Client: My target is Topoisomerase II, with this sequence: MRILMPLVVLMSLLTNPARASDDGSAAQSVIRAQEQALARDDGPTAYAQAAPEIQALFPTVDVFMAMVRSGYPPIYRHRSFEFGPSQAADGTIAQRVHIVDAEGEAWEALYTLRTLPDGSLKITGCSLLKAGQSV

The starting binder is a nanobody: QVQLVESGGGVVQPGRSLRLSCAASGFTLSDFLMGWYRQAPGKQRELVAQINDDGDNINYADSVKGRFTISRDNSKNTMYLQMNSLKPEDTAVYYCAKYSPEYTEDNLLYWGQGTQVTVSS

Structure prediction before any mutation:
Amino acid sequence: MRILMPLVVLMSLLTNPARASDDGSAAQSVIRAQEQALARDDGPTAYAQAAPEIQALFPTVDVFMAMVRSGYPPIYRHRSFEFGPSQAADGTIAQRVHIVDAEGEAWEALYTLRTLPDGSLKITGCSLLKAGQSV
Amino acid sequence: QVQLVESGGGVVQPGRSLRLSCAASGFTLSDFLMGWYRQAPGKQRELVAQINDDGDNINYADSVKGRFTISRDNSKNTMYLQMNSLKPEDTAVYYCAKYSPEYTEDNLLYWGQGTQVTVSS
């Protein structure tokens, strides 16, 4: 009886510099910060993730939170919130999220984000679609 | 077909009043978060007032608080903005807006065509 797993297989992974996931990772961190803030009703933290153009449309934390509660119930309260694919072009990131809401309905969210001149990444929009409607 | 039609704008002297109307069709206005926005020449469109679907949460911009009142008449499917003590800085195109979380390219809001309010002596 001999269980031998030579470590030779792992040595072939010296370098893999493909870093396409870095753009998606940053977008996911911003979206997760907002999602978690909404989950605990931390309006100021949730609002901070929104880009200036969104904040101009919803100029106070209270106005912004009213919009989220009324227009985005699956984002405000859900059973699951799972990141899907992301795409980046021209300083803009589109990030898909698969959501199961509090009633068990499946949704797909498309978040858009852009990098501001100060280098910060902010949410510029979010669209919700029930699963199967995009077909 | 969703449609929002603003009316009631005009030219008035400072200190006077106007009432704007937003007639909605194609949906029940009281099922949605609704708002009034305005855009002055060379400025970004800004929130003026907001009323939620139940009508128990109302928000105003600080610049209009105490002077403007948002309301609705569900039997007419119409939202209103009563504007008292008007000032020259209230001069703008006023838009009613329906919040819609449906997938749109306009990023959260469906807009009416707007009505001009001009406050000058």

Where do they meet?

Consultant: The site has a largely helical face, including target Leu57, Phe58, Val63, Met67 and Tyr72, and a strand carrying Ser127 and Leu128. Binder Leu33 in CDR1 rests on Met67, while Gln50 and Asn59 in CDR2 meet Val63. In CDR3, Tyr99 lies against Met67 and Tyr72, Tyr103 against Ser127, and Leu108 against Phe58. Framework Tyr37 and Leu47 also touch the target.

Numbering runs sequentially along each chain, not by an antibody scheme. Every structure and binding effect here is computed rather than measured.

Client: Could Pro101→Ala, in the binder's CDR3, weaken the interaction?

Consultant: Unlikely; it is predicted to stay similar. Proline only grazes target Gly71 and Leu128, and alanine settles against Gly71. Trading the ring for a methyl group seems to matter little, so the start remains the running best.

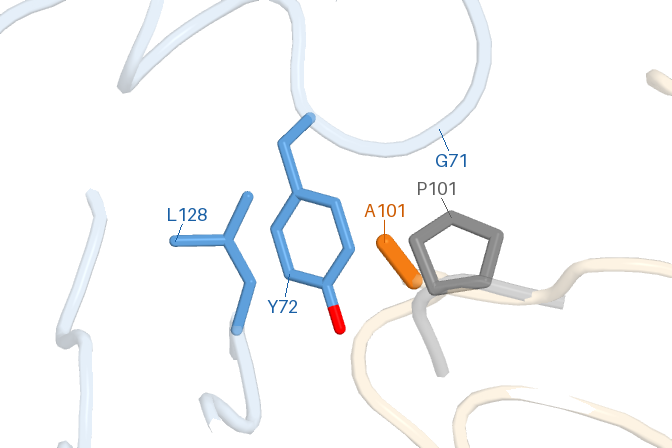
Pro101→Ala, with the old side chain gray, the new one orange, and target Gly71, Tyr72 and Leu128 blue. Dashes in these pictures mark polar contacts in a single prediction; a bond that most other predictions lack is treated as absent in the text.

Client: What is your verdict on Asn57→Tyr in CDR2: a help, a hindrance, or neither?

Consultant: A predicted hindrance. Asparagine just brushes target Ala66, and with tyrosine the model has no reliable placement. The ring may be too bulky, though so faint an original contact explains little. Asn57 stays.

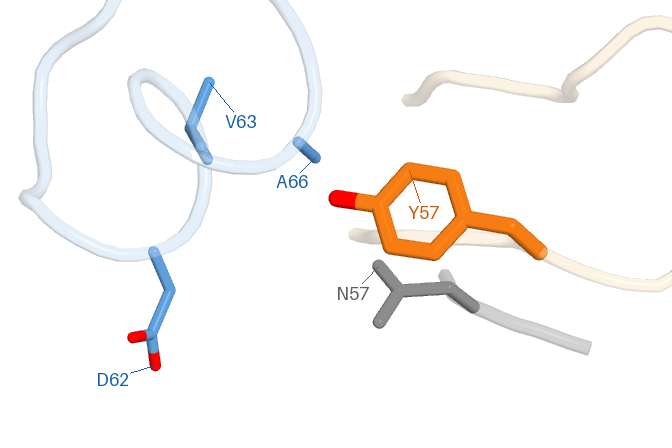
Asn57→Tyr, with target Asp62, Val63 and Ala66.

Client: Quick check on Leu33→Ser in CDR1: gain, loss, or wash?

Consultant: A wash, as modelled. Leucine's contact with target Met67 gives way to hydrogen bonds with target Ser70, from both serine's backbone and its side chain. Elsewhere, binder Asp53, Leu108 and Leu109 pick up contacts with target Ser70, Ile54 and Phe58, respectively. These may offset the lost hydrophobic contact, but the swap is not kept.

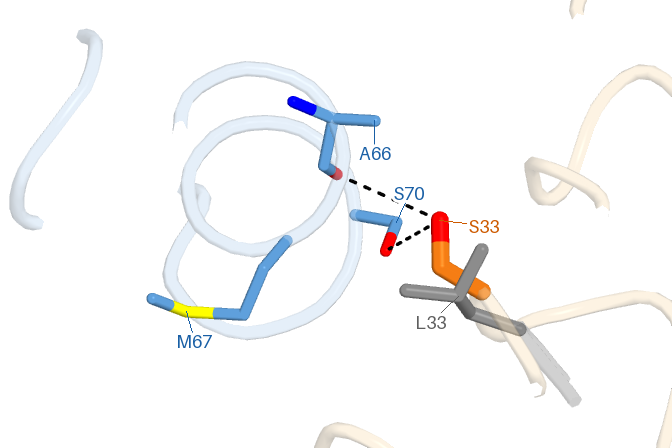
Leu33→Ser, with target Ala66, Met67 and Ser70.

Client: Could Gln50→Ile in CDR2 weaken binding?

Consultant: Yes, it is expected to. Glutamine lies against target Val63, whereas the isoleucine variant cannot be placed with confidence. A hydrophobic neighbour might seem to invite isoleucine, but perhaps its branched shape fits poorly or the polar amide is missed. Gln50 stays.

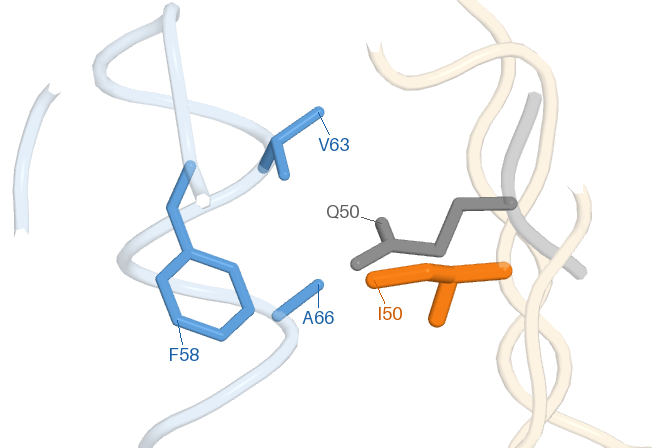
Gln50→Ile, with target Phe58, Val63 and Ala66.

Client: Is Asn59→Lys, also in CDR2, a help, a hindrance, or neither?

Consultant: A hindrance, by prediction. Asparagine touches target Val63, and lysine leaves the binding geometry uncertain. Its positive charge might look suited to nearby target Asp62, so the contacts offer no clear explanation. The running best is unchanged.

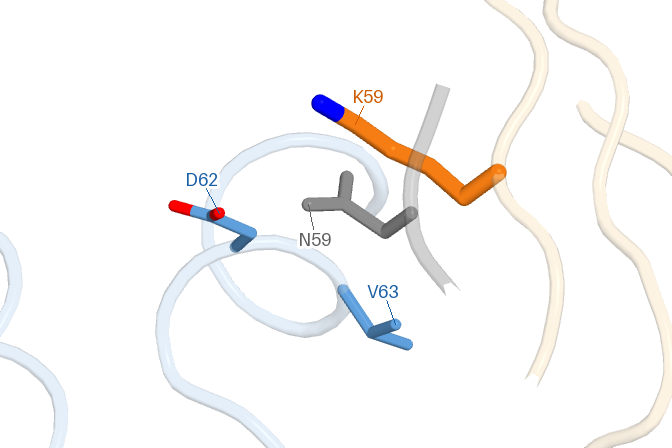
Asn59→Lys, with target Asp62 and Val63.

Client: And Pro101→Ser: gain, loss, or wash?

Consultant: A predicted gain. Where proline skims the surface, serine hydrogen-bonds to the backbone of target Gly71, nestles against Tyr72, and forms a backbone-to-backbone hydrogen bond with Leu128. A small polar residue apparently ties CDR3 to both parts of the site. This becomes the running best.

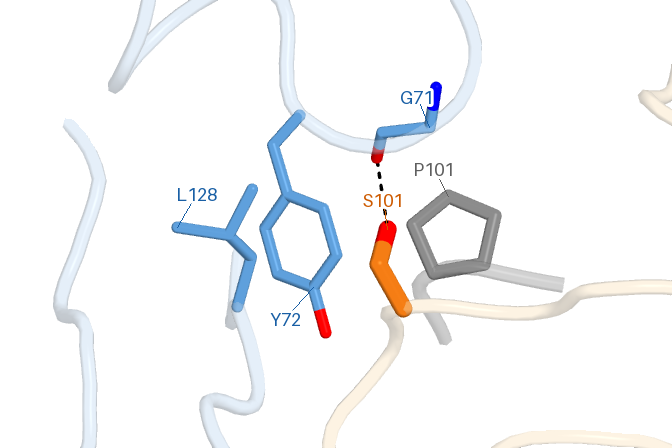
Pro101→Ser, with target Gly71, Tyr72 and Leu128.

Client: With Ser101 in place, could Glu102→Phe next door weaken the interaction?

Consultant: Yes, and the predicted loss is large. Glutamate makes only glancing contact with target Ser127 and Leu128, yet phenylalanine yields no dependable pose. This CDR3 position may favor a charged side chain that is comfortable in water. Glu102 stays.

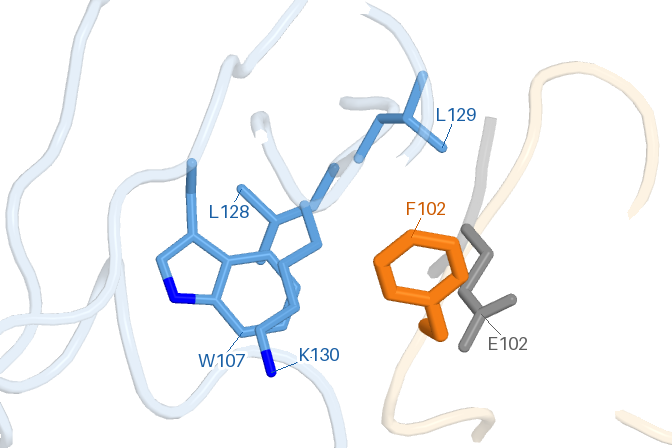
Glu102→Phe, with target Trp107, Leu128, Leu129 and Lys130.

Client: Your verdict on Glu102→Ile: help, hindrance, or neither?

Consultant: A computed hindrance. Glutamate's light touch on the target strand again gives way to an unresolved arrangement. Both aromatic and aliphatic replacements fare worse, which suggests polarity matters here, though the contacts do not establish it. The swap is dropped.

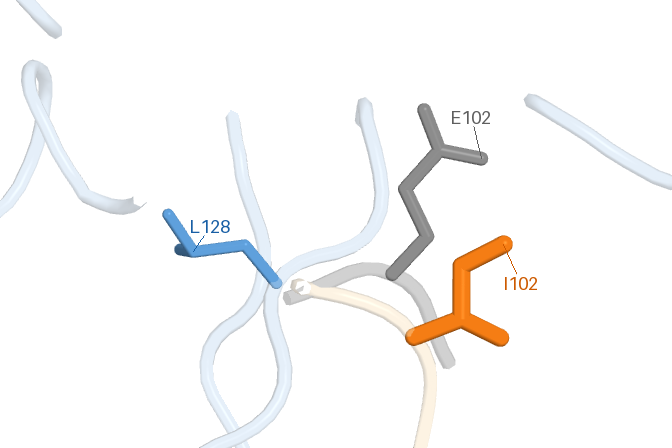
Glu102→Ile, with target Leu128.

Client: Quick check on Ser101→Val: gain, loss, or wash?

Consultant: A large predicted loss. Serine engages target Gly71, Tyr72 and Leu128, while the valine variant finds no convincing fit. Valine has no hydroxyl to offer Gly71, and its branch beside the backbone may crowd the site. Ser101 stays.

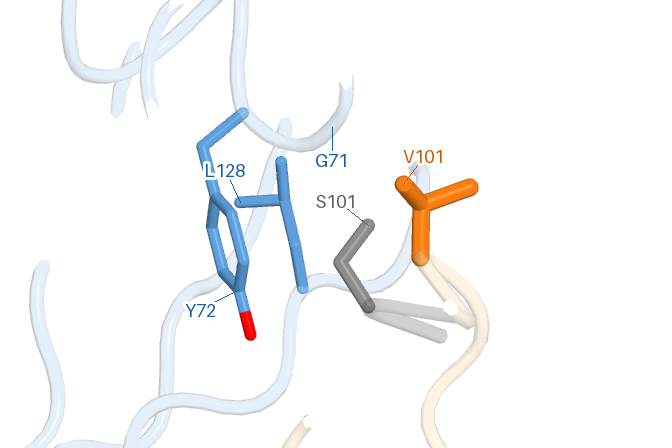
Ser101→Val, with target Gly71, Tyr72 and Leu128.

Client: Could Tyr103→Ser in CDR3 weaken binding?

Consultant: Unlikely; it is modelled as about the same. In the running best, tyrosine lies across target Leu110, Ser127, Leu128 and Leu129, and shares a backbone hydrogen bond with Leu128. Serine holds no lasting contact with the target, so the contacts do not explain why this step comes out level. Tyr103 is retained.

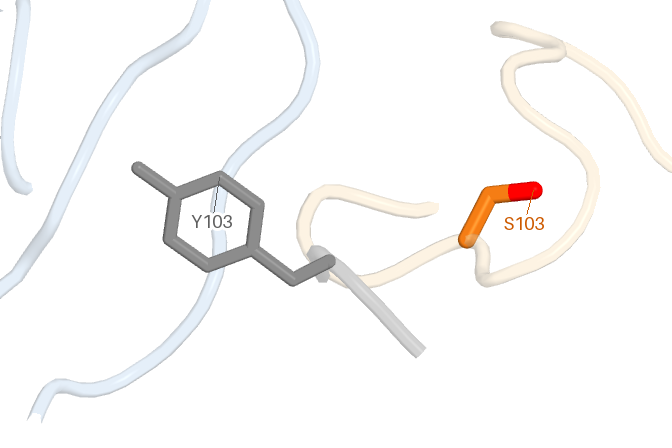
Tyr103→Ser, with the old binder laid onto the new pose and no target residue near enough to draw.

Client: Would Ser101→Leu help, hinder, or do neither?

Consultant: It is predicted to hinder badly. In place of serine's hydrogen bonds to target Gly71 and Leu128, there is no trustworthy pose. As with valine, a larger nonpolar side chain probably cannot sit so close to the target's backbone. The running best keeps serine.

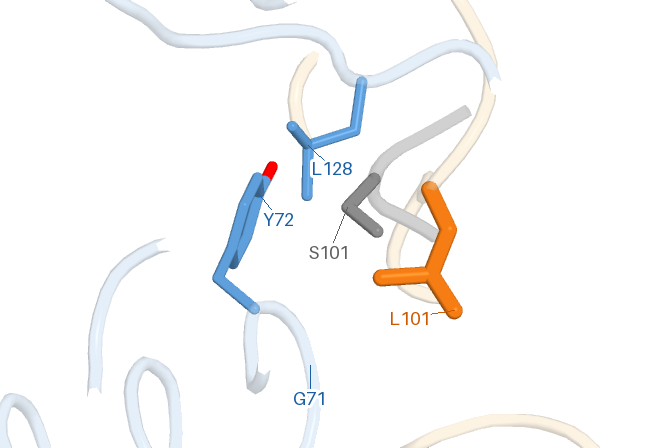
Ser101→Leu, with target Gly71, Tyr72 and Leu128.

Client: Leu108→Trp, further along CDR3: gain, loss, or wash?

Consultant: A modelled loss. Leucine touches target Phe58; tryptophan keeps that contact and also reaches Ile54, Met67, Tyr72 and Gly125. Meanwhile, binder Tyr103 loses its contact with target Ser127. The big ring may fit only by shifting the loop, so a wider footprint need not be a better one. Leu108 stays.

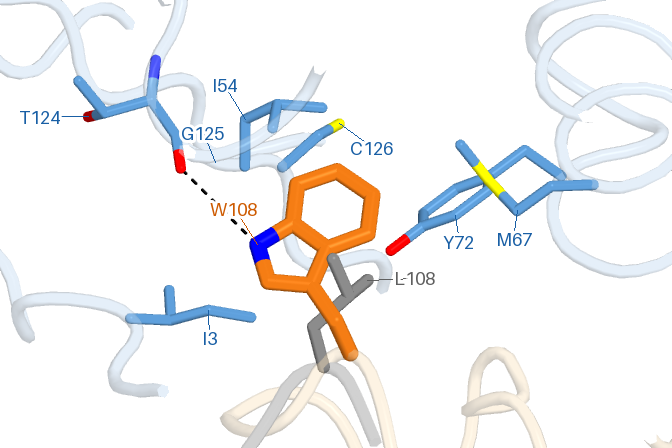
Leu108→Trp, with target residues including Ile54, Met67, Tyr72 and Gly125.

Client: Could Asn59→Glu weaken the interaction?

Consultant: Unlikely; it is predicted to strengthen it. Glutamate keeps the contact with target Val63 and adds one with Asp62, despite their like charges. Binder Gln50 trades its packing against Val63 for a hydrogen bond to that residue's backbone, binder Leu33 reaches target Ser70, and binder Tyr103 hydrogen-bonds to target Arg96.

Charge pairing with Asp62 would favor lysine over glutamate, the opposite of these outcomes, so the benefit may come from the wider adjustment. Glu59 joins Ser101 in the running best.

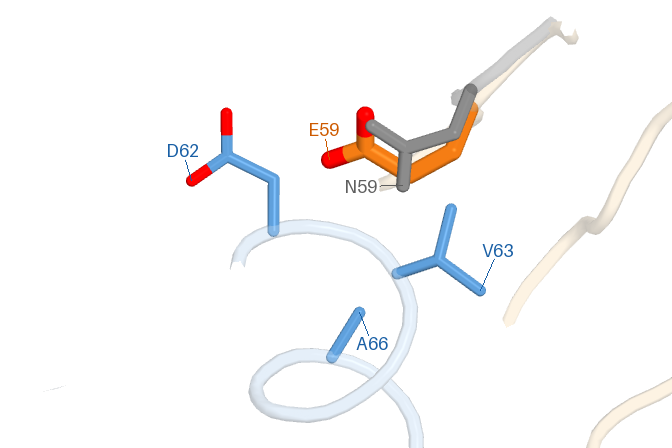
Asn59→Glu, with target Asp62, Val63 and Ala66.

Client: On that background, what is your verdict on Ser101→Pro: help, hindrance, or neither?

Consultant: A predicted hindrance. Proline keeps the backbone hydrogen bond with target Leu128 but gives up the bond to Gly71 and the contact with Tyr72. Binder Tyr103 also loses its bond to target Arg96. This suggests that serine's side chain contributes beyond the backbone pairing, and Ser101 stays.

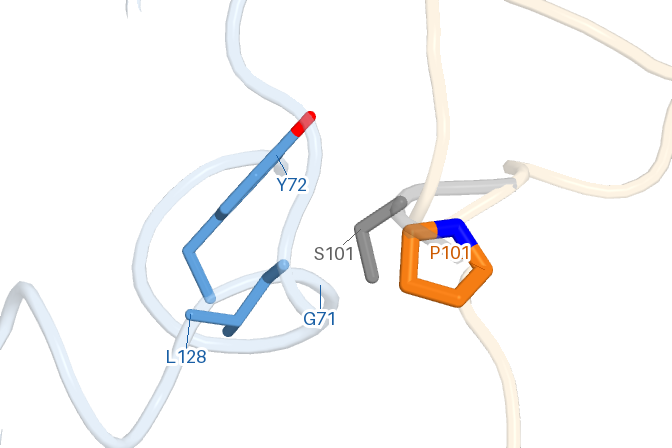
Ser101→Pro, with target Gly71, Tyr72 and Leu128.

Client: Quick check on Tyr99→Phe in CDR3: gain, loss, or wash?

Consultant: A computed gain. Tyrosine sits among target Phe58, Met67 and Tyr72, and hydrogen-bonds to Tyr72. Phenylalanine loses that bond but keeps the packing and adds Gly71; the bond from binder Tyr103 to target Arg96 also goes. This mostly hydrophobic patch may prefer a plain ring, since taking a hydroxyl out of water can cost more than its hydrogen bond repays. Phe99 enters the running best.

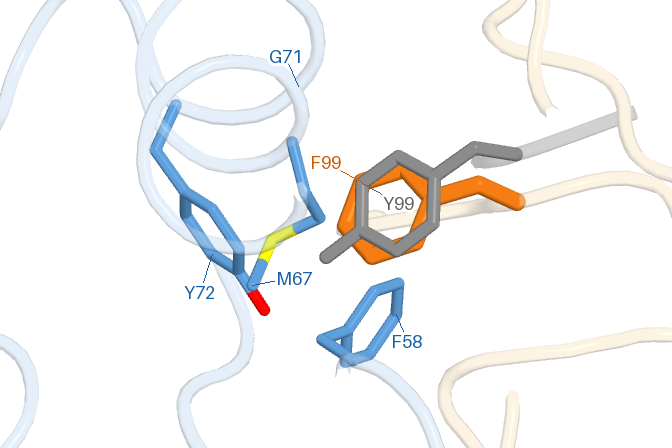
Tyr99→Phe, with target Phe58, Met67, Gly71 and Tyr72.

Client: Could Leu33→Tyr weaken binding?

Consultant: Yes, it is expected to weaken it greatly. Leucine fits against target Met67 and Ser70, while tyrosine leaves the complex without a well-defined arrangement. Since the smaller serine is tolerated in the starting design, bulk is a likelier problem than polarity. Leu33 stays.

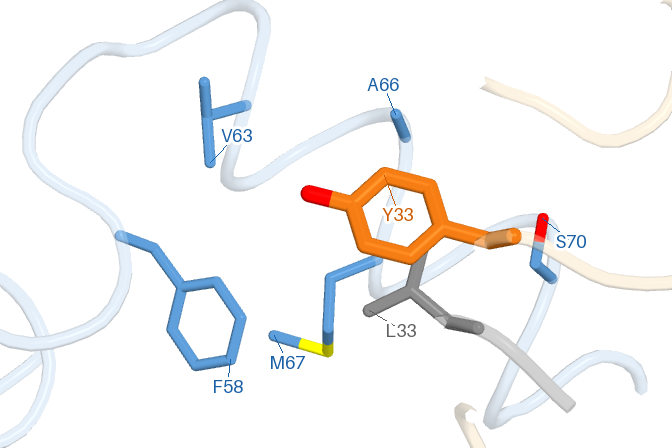
Leu33→Tyr, with target Phe58, Val63, Ala66, Met67 and Ser70.

Client: Is Thr104→Tyr in CDR3 a help, a hindrance, or neither?

Consultant: Neither, really, by prediction. Threonine has no persistent contact with the target, and tyrosine reaches target Leu129. That contact may be too peripheral to matter, and this step leaves the running best unchanged.

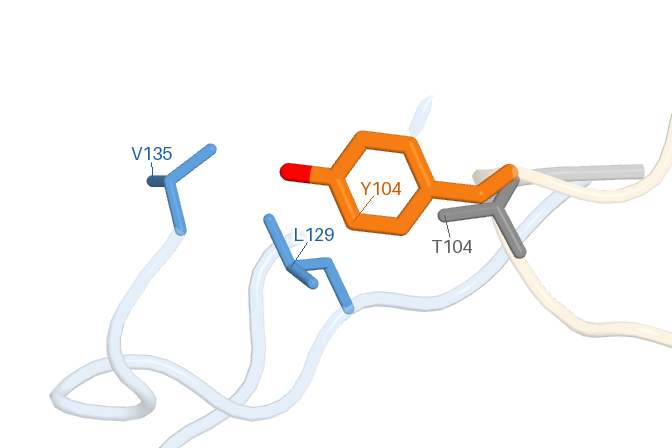
Thr104→Tyr, with target Leu129 and Val135.

Client: Which variant ranks best overall?

Consultant: The one combining Asn59→Glu, Tyr99→Phe and Pro101→Ser. It is predicted to be far better than the start, with moderate confidence in its modelled interface.

Its sequence is: QVQLVESGGGVVQPGRSLRLSCAASGFTLSDFLMGWYRQAPGKQRELVAQINDDGDNIEYADSVKGRFTISRDNSKNTMYLQMNSLKPEDTAVYYCAKFSSEYTEDNLLYWGQGTQVTVSS

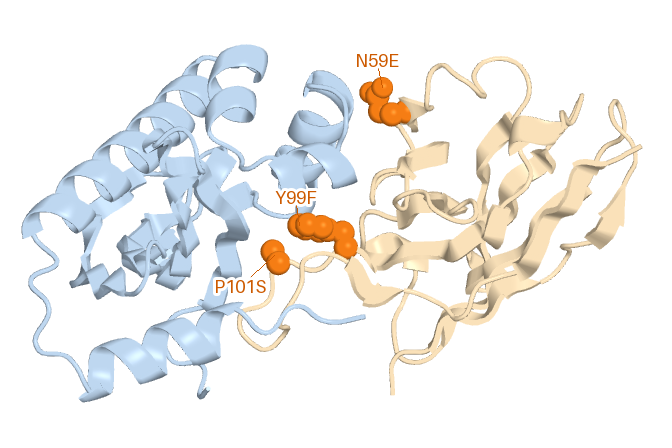
The whole final complex, with the target pale blue, the binder pale orange, and side chains that differ from the start as orange spheres.

Client: So what does this target want from a binder?

Consultant: The predictions favor a plain aromatic ring at binder position 99, against target Phe58, Met67 and Tyr72, and a small hydrogen-bonding serine at 101, linking target Gly71 and Leu128. At binder position 59 they prefer glutamate to asparagine or lysine, for reasons local charge does not explain.

Around these, they favor moderately sized leucines at binder positions 33 and 108, though serine also serves at 33. Binder Gln50 and Asp53 supply hydrogen bonds to target Val63 and Ser70. Binder Tyr37, Leu109 and Trp111 gather around target Leu57, and binder Leu47 covers target Pro59 and Val63, although no swap tests those residues or Asp53. Binder Tyr103 lies along the target strand yet appears replaceable.

The predictions argue against valine, leucine or proline at binder position 101, large rings at 33, 57 and 108, and hydrophobic replacements for Gln50 or Glu102. Across this site, they favor a close fit and well-placed polar groups over added bulk.